The starting design is a 63-residue minibinder with one strand and two helices, set against the UPF0102 protein DBY24_06620 from Bacteroidales. Its strand pairs with a target strand, while its helices lie against a target helix and a nearby loop. All structures and binding effects here come from computation, so however reasonable they look, they remain unmeasured predictions.

Target: MAKHNLLGVRGEEAAARFLMFRDYSILEQNWRVGHLEVDIIAQKRGLLIFVEVKTLADTNVILPEEHVDEEKREHLIKAAEAYLKIKNLDQQVRFDIISVTGSEPPYEIRHIENAFEVPPTFVGR

Starting design: MKIEIYLNDKKALIKEFEEYVKEKKKEIKKSTDPKEIKKLKKKYKKKRKLFLEFLEEYNKAEQ

Backbone model:
């Protein structure tokens, strides 16, 4: 089996499969407009979920916290606003993190729902 | 409130799918709308495929 630098792609695919198993609908993968990007955009019972996927290649690198820094938070919020506008949607939104650990299946998956709050100025309804 | 959900345990995977099957069977039996029944069966088939793929990954790792 030929591999090269596709670990991040396999992690995102694993996250999407996990979400589908948990009854999410996958609307977009690797969505981009301009400089804005979102790893996965999903939907469940009318809730629109913007997902950041973090991949950890092996057990030799242990990160202390699965969080999104302020810069990435602002990026995801702007991406969500753009998506809502472009698609003419007015759904409630949620921002999630999925952590995928391992170089090959079975991956260890952690799903953190509502990883950060929607700011009061967010244009979504 | 932040909720953490894990998929790292074969027993948890099997239990989750068994509960889903029980719930889905009840939904199908309660429905009288053929379009709804078809939709429910399609969702079941998709989830069963994913379950079997995950299960195979765990079984291979145990070898």
């Amino acid at each position: 089996m030929a591999k090269h630098n596709l670990l991040g792609v396999r992690g995102e695919e694993a996250a999407a499969r996990f979400l589908m198993f948990r009854d999410y609908s996958i609307l977009e993968q690797n969505w981009r407009v301009g400089h804005l990007e979102v790893d996965i955009i999903a939907q469940k019972r009318g809730l629109l979920i913007f997902v950041e996927v973090k991949t950890l290649a092996d057990t030799n690198v242990i990160l202390p916290e699965e969080h999104v820094d302020e810069e990435k938070r602002e990026h995801l919020i702007k991406a969500a606003e753009a998506y809502l506008k472009i698609k003419n949607l007015d759904q409630q939104v949620r921002f999630d993190i999925i952590s995928v650990t391992g170089s090959e299946p079975p991956y260890e998956i952690r799903h953190i729902e509502n990883a950060f709050e929607v700011p009061p100025t967010f244009v979504g309804r | 409130m932040k909720i953490e959900i894990y998929l790292n345990d074969k027993k948890a995977l099997i239990k989750e799918f068994e509960e889903y099957v029980k719930e889905k069977k009840k939904e199908i039996k309660k429905s009288t709308d053929p379009k709804e029944i078809k939709k429910l069966k399609k969702k079941y088939k998709k989830k069963r495929k994913l379950f079997l793929e995950f299960l195979e990954e765990y079984n291979k790792a145990e070898q």

Binder I3, I5 and L7 form backbone hydrogen bonds with target E113, H111 and I109, respectively. Both binder helices touch target F21, and the second continues past target R17 to P105 and P106. Each round edits the template, the best design so far, and is judged against it.

We begin with E16->L in the binder's first helix, where glutamate packs against target F21 and R22 and forms a salt bridge with R22. The variant is predicted to bind better and becomes the template. Leucine keeps the packing, and binder F17 and F51 now also reach target F21. A fuller nonpolar enclosure of that ring probably outweighs losing both this salt bridge and the one from binder E53 to target R17.

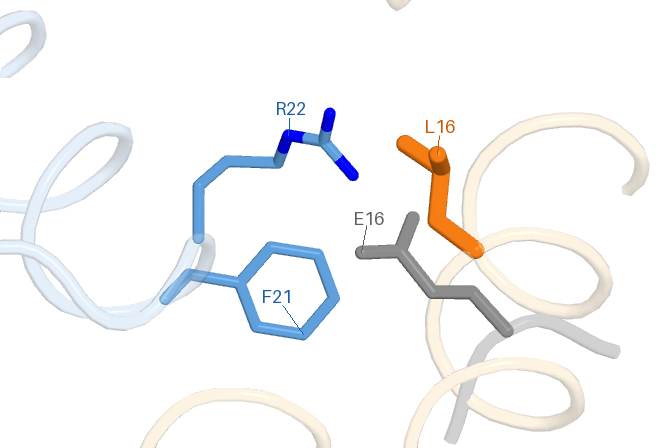
E16->L beside target F21 and R22, with the old side chain in gray, the new one in orange and target residues in blue. Dashes in these pictures mark polar contacts in a single prediction; some don't hold up in repeat predictions, and the text doesn't count them.

Next comes A61->M, near the end of the second helix, where alanine rests on target P106. Predicted affinity falls. Methionine touches the same proline and gains no other partner, so the longer, flexible chain may be a cost with no return.

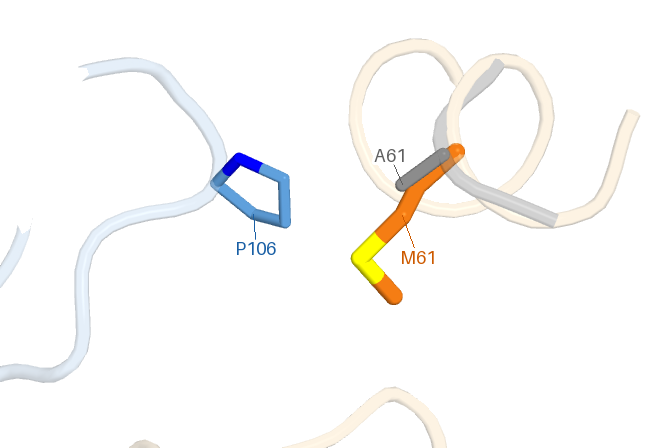
A61->M with target P106.

Y20->W changes a first-helix tyrosine that only grazes target D23. Predicted affinity holds steady, and the template keeps tyrosine. Tryptophan packs against D23 and hydrogen-bonds to it, but such a bond may do little more than replace one to water.

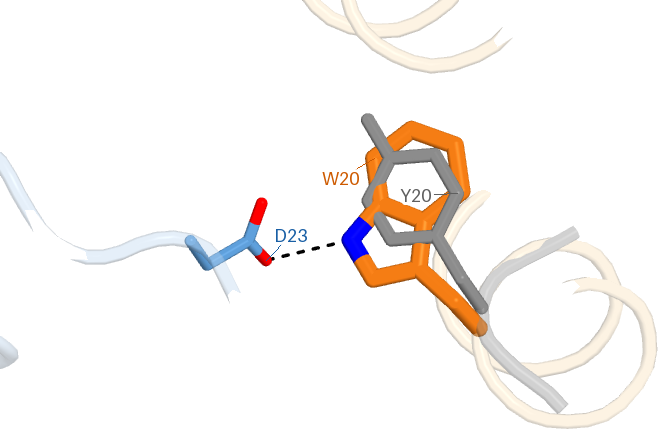
Y20->W with target D23.

On the strand, L7->F replaces a leucine that packs against target F18 and I109. The edit is expected to reduce affinity sharply. Phenylalanine keeps those contacts and the backbone bond and also reaches target F21, while binder I3 loses its packing on target E113. A rigid ring may fit this space poorly, even though it touches more.

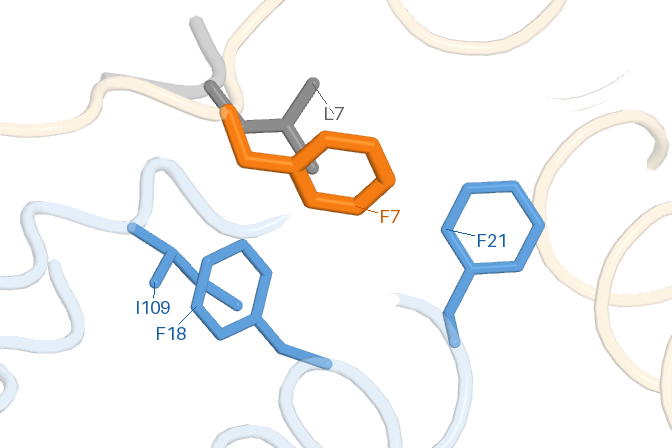
L7->F among target F18, F21 and I109.

I5->Y edits the middle of the strand, where isoleucine touches target R22 and E113 and bonds to the H111 backbone. This variant is predicted to bind much worse. Tyrosine has the same partners, so the contacts do not explain the loss. Isoleucine's compact shape, branched at the beta carbon, may suit the paired strand better.

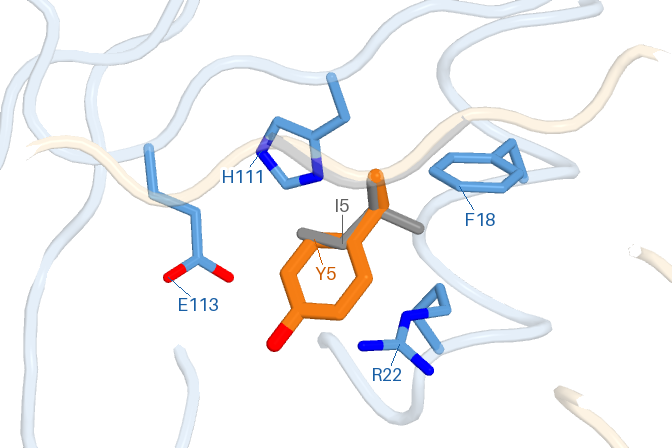
I5->Y with target F18, R22, H111 and E113.

Between those strand positions, Y6->K replaces a tyrosine that hydrogen-bonds to target E108 and lies against E108 and R110. Predicted binding is essentially unchanged, and the template stays. Lysine keeps only the R110 contact, and binder E57 slips off target P106. The tyrosine's hydrogen bond appears dispensable.

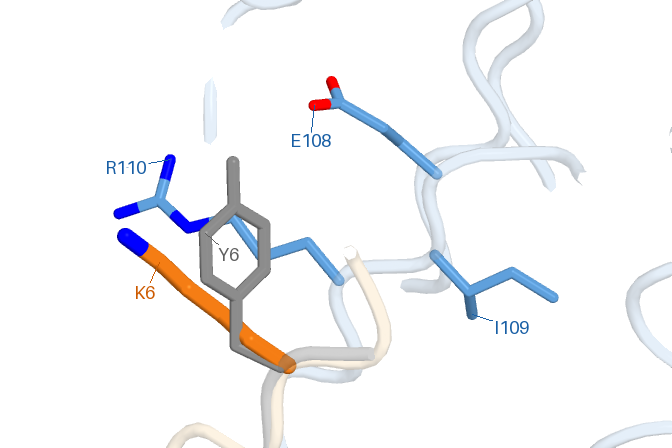
Y6->K with target E108, I109 and R110.

L16->N revisits the leucine packed against target F21 and R22. Predicted affinity falls steeply. Asparagine hardly reaches either, binder F17 and F51 leave F21, and binder L7 loses its packing on target I109. The salt bridge from binder E53 to target R17 returns without rescuing the design. A short polar side chain seems unable to hold the nonpolar cluster together.

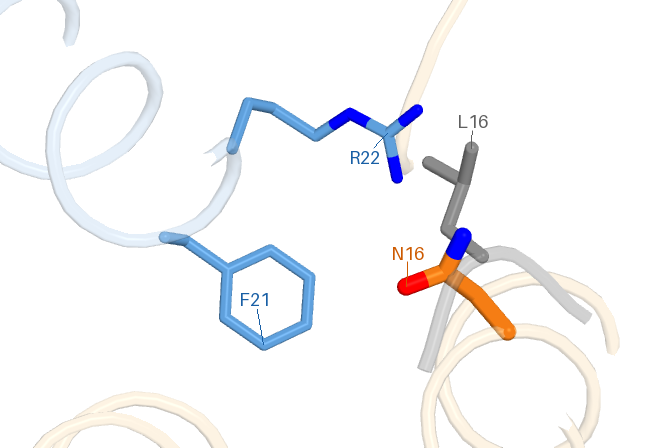
L16->N with target F21 and R22.

At the binder's amino terminus, M1->P changes a residue that just brushes target E113, N114 and E117. The variant is predicted to bind about as well, and is not kept. Proline has only faint contact with E113 and N114, so this end probably contributes little.

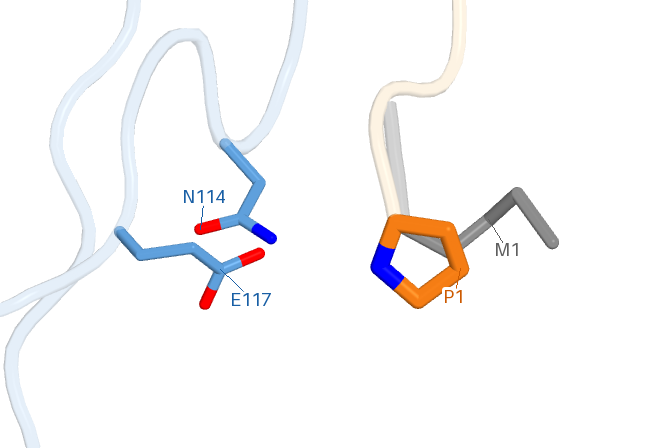
M1->P near target N114 and E117.

L13->M alters a first-helix leucine resting on target F21. It is predicted to impair binding severely. Methionine still touches F21, but binder I3 and L7 lose their packing on target E113 and I109, respectively. Leucine's branched shape may help seat the neighbouring strand in a way that a linear chain cannot.

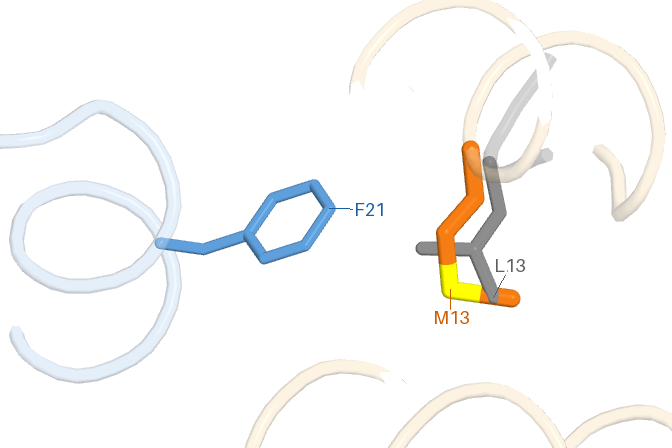
L13->M with target F21.

In the second helix, F54->E replaces a ring that lies against target R17 and F21. Predicted affinity falls a long way. The variant cannot be placed on the target with confidence, so its contacts are unknown. Although glutamate could in principle pair with R17, trading an aromatic ring for a charge beside F21 probably disrupts the nonpolar centre.

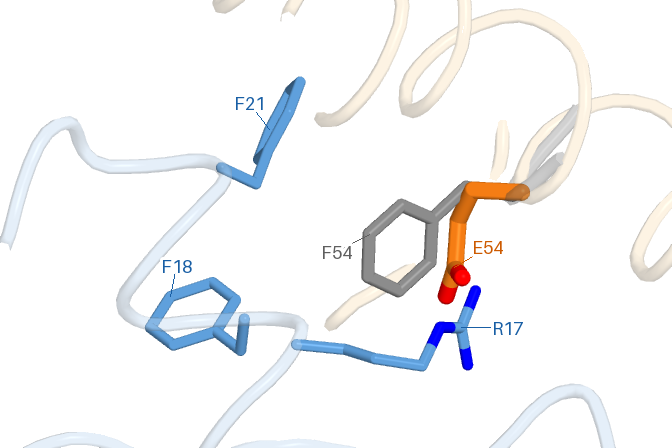
F54->E, overlaid on the template's pose, with target R17, F18 and F21.

I5->L swaps the strand isoleucine, which touches target R22 and E113, for its isomer. The edit is expected to reduce affinity greatly. Leucine keeps the R22 contact and the backbone bond to target H111 but loses E113. Like tyrosine, it lacks beta branching, which suggests that shape and strand preference matter here beyond hydrophobicity.

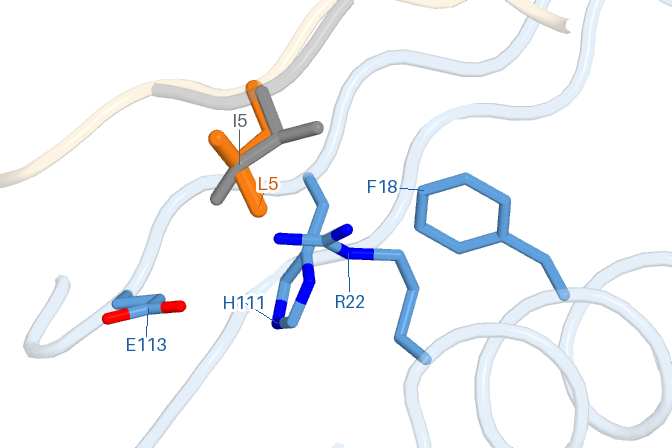
I5->L with target F18, R22, H111 and E113.

Y6->I again removes the tyrosine lying on target E108 and R110. Predicted affinity hardly moves, and the template stands. Isoleucine only skims target I109 and R110, further evidence that side-chain packing here counts for little.

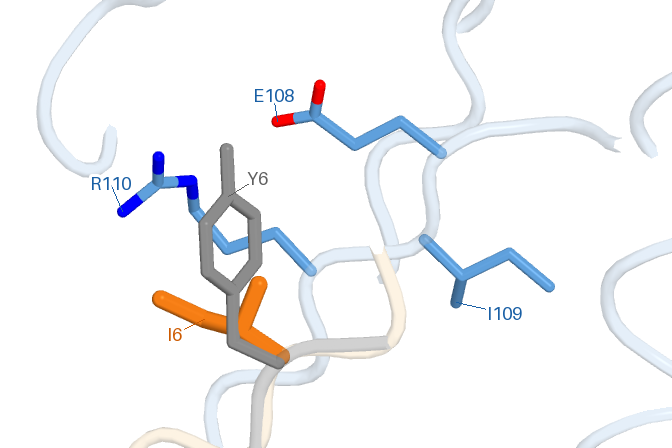
Y6->I with target E108, I109 and R110.

In the loop after the strand, N8->A trims an asparagine that touches target E108. The variant is predicted to bind worse. Alanine still touches E108, leaving no clear explanation in the contacts. Asparagine often favors turns and may support the loop's shape.

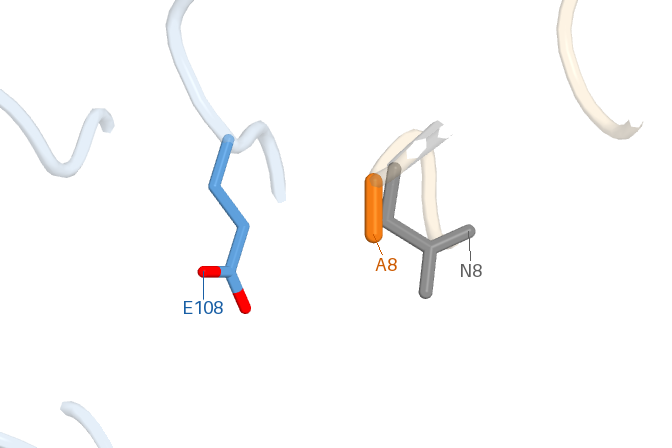
N8->A with target E108.

K47->R changes a second-helix lysine that packs against target F21 and D23 and forms a salt bridge with D23. The edit is expected to enhance affinity, and it joins L16 in the template. Arginine hydrogen-bonds to the backbone of target F21 and packs against F21 and R22, while binder K24 picks up a salt bridge with target D23. Its broad guanidinium group may cap the end of the target helix well enough to offset the nearby positive charge of R22.

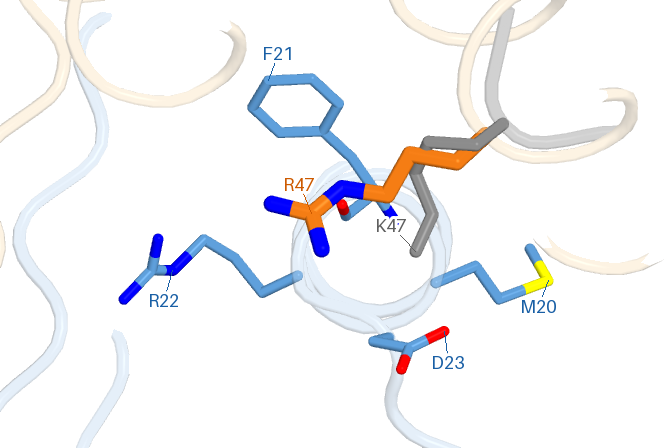
K47->R with target M20, F21, R22 and D23.

I5->Y is now tried on this template, where isoleucine touches target E113 and bonds to the H111 backbone. Predicted affinity falls, though less steeply than before. Tyrosine adds contact with target R22, and binder E4 gains packing on target I112. These additions apparently do not make up for losing the beta-branched residue.

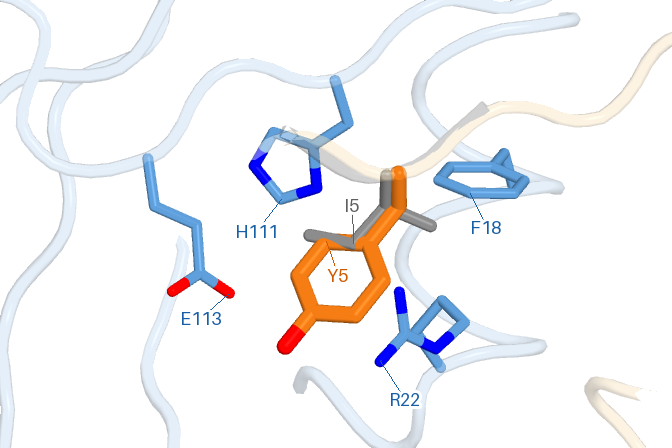
I5->Y on the R47 template, with target F18, R22, H111 and E113.

I3->G removes the side chain from a strand residue whose backbone bonds to target E113. No real change in affinity is predicted, and isoleucine is retained. Glycine makes the same bond, suggesting that the main chain does the work here.

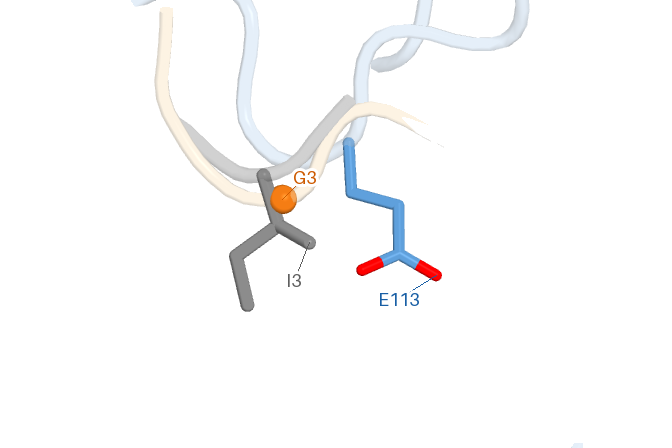
I3->G with target E113.

Y6->E puts an acid in place of the tyrosine that contacts target E108 and R110. Predicted binding stays level, so the template is unchanged. Glutamate packs against R110 but sits near the like charge of E108, and the salt bridge from binder K24 to target D23 disappears. Tolerance of positive, nonpolar and negative replacements suggests a largely exposed position.

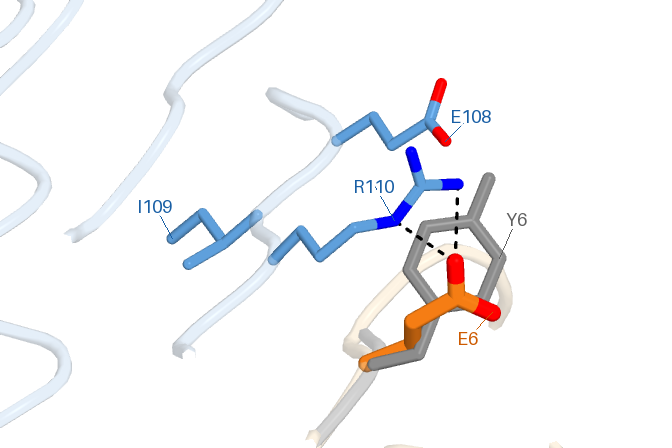
Y6->E with target E108, I109 and R110.

L7->Y replaces the strand leucine nestled against target F18 and I109. This variant is predicted to bind far worse. Tyrosine preserves those contacts and the backbone bond, while binder E57 loses its packing on target P106. The contacts say little about so large a drop, but together with phenylalanine it suggests that the site accommodates aromatic rings badly.

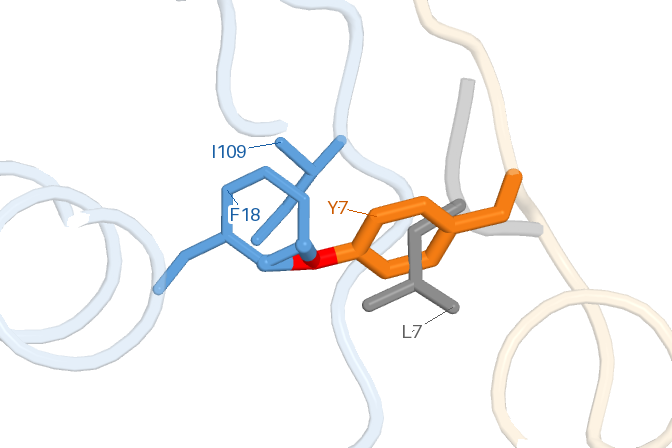
L7->Y with target F18 and I109.

The best design overall carries E16->L and K47->R. It has a confidently modelled interface and is predicted to bind far better than the starting design.

Final design: MKIEIYLNDKKALIKLFEEYVKEKKKEIKKSTDPKEIKKLKKKYKKRRKLFLEFLEEYNKAEQ

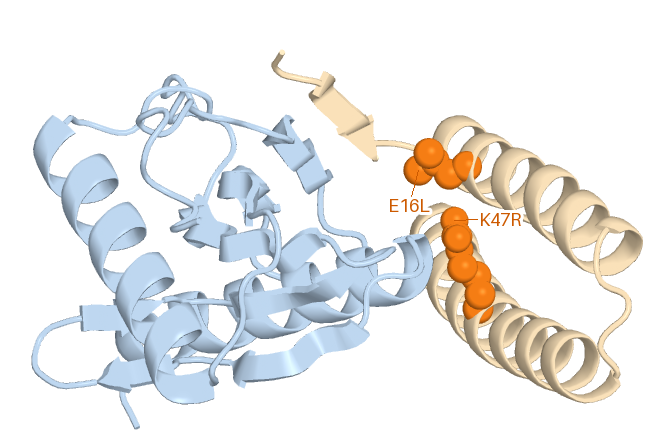
The final complex, with the target in pale blue, the binder in pale orange and side chains that differ from the start as orange spheres.

For this target, the predictions favor a close nonpolar enclosure of target F21, with leucine at binder positions 13 and 16 and phenylalanine at 54, joined by binder F17, L50 and F51. They prefer arginine to lysine at binder position 47, where it reaches the target helix's backbone. Along the paired strand, they favor beta-branched isoleucine at 5 and leucine at 7, followed by asparagine at 8, and they prefer a small alanine at 61 against target P106.

Binder positions 1, 3, 6 and 20 tolerate the replacements tried, with no predicted gain. The changes to avoid are rings at 5 or 7, polar or charged side chains at 16 or 54, and even similar-looking swaps such as leucine at 5 or methionine at 13. Around the nonpolar centre, the predictions reward the right shape more than an extra contact.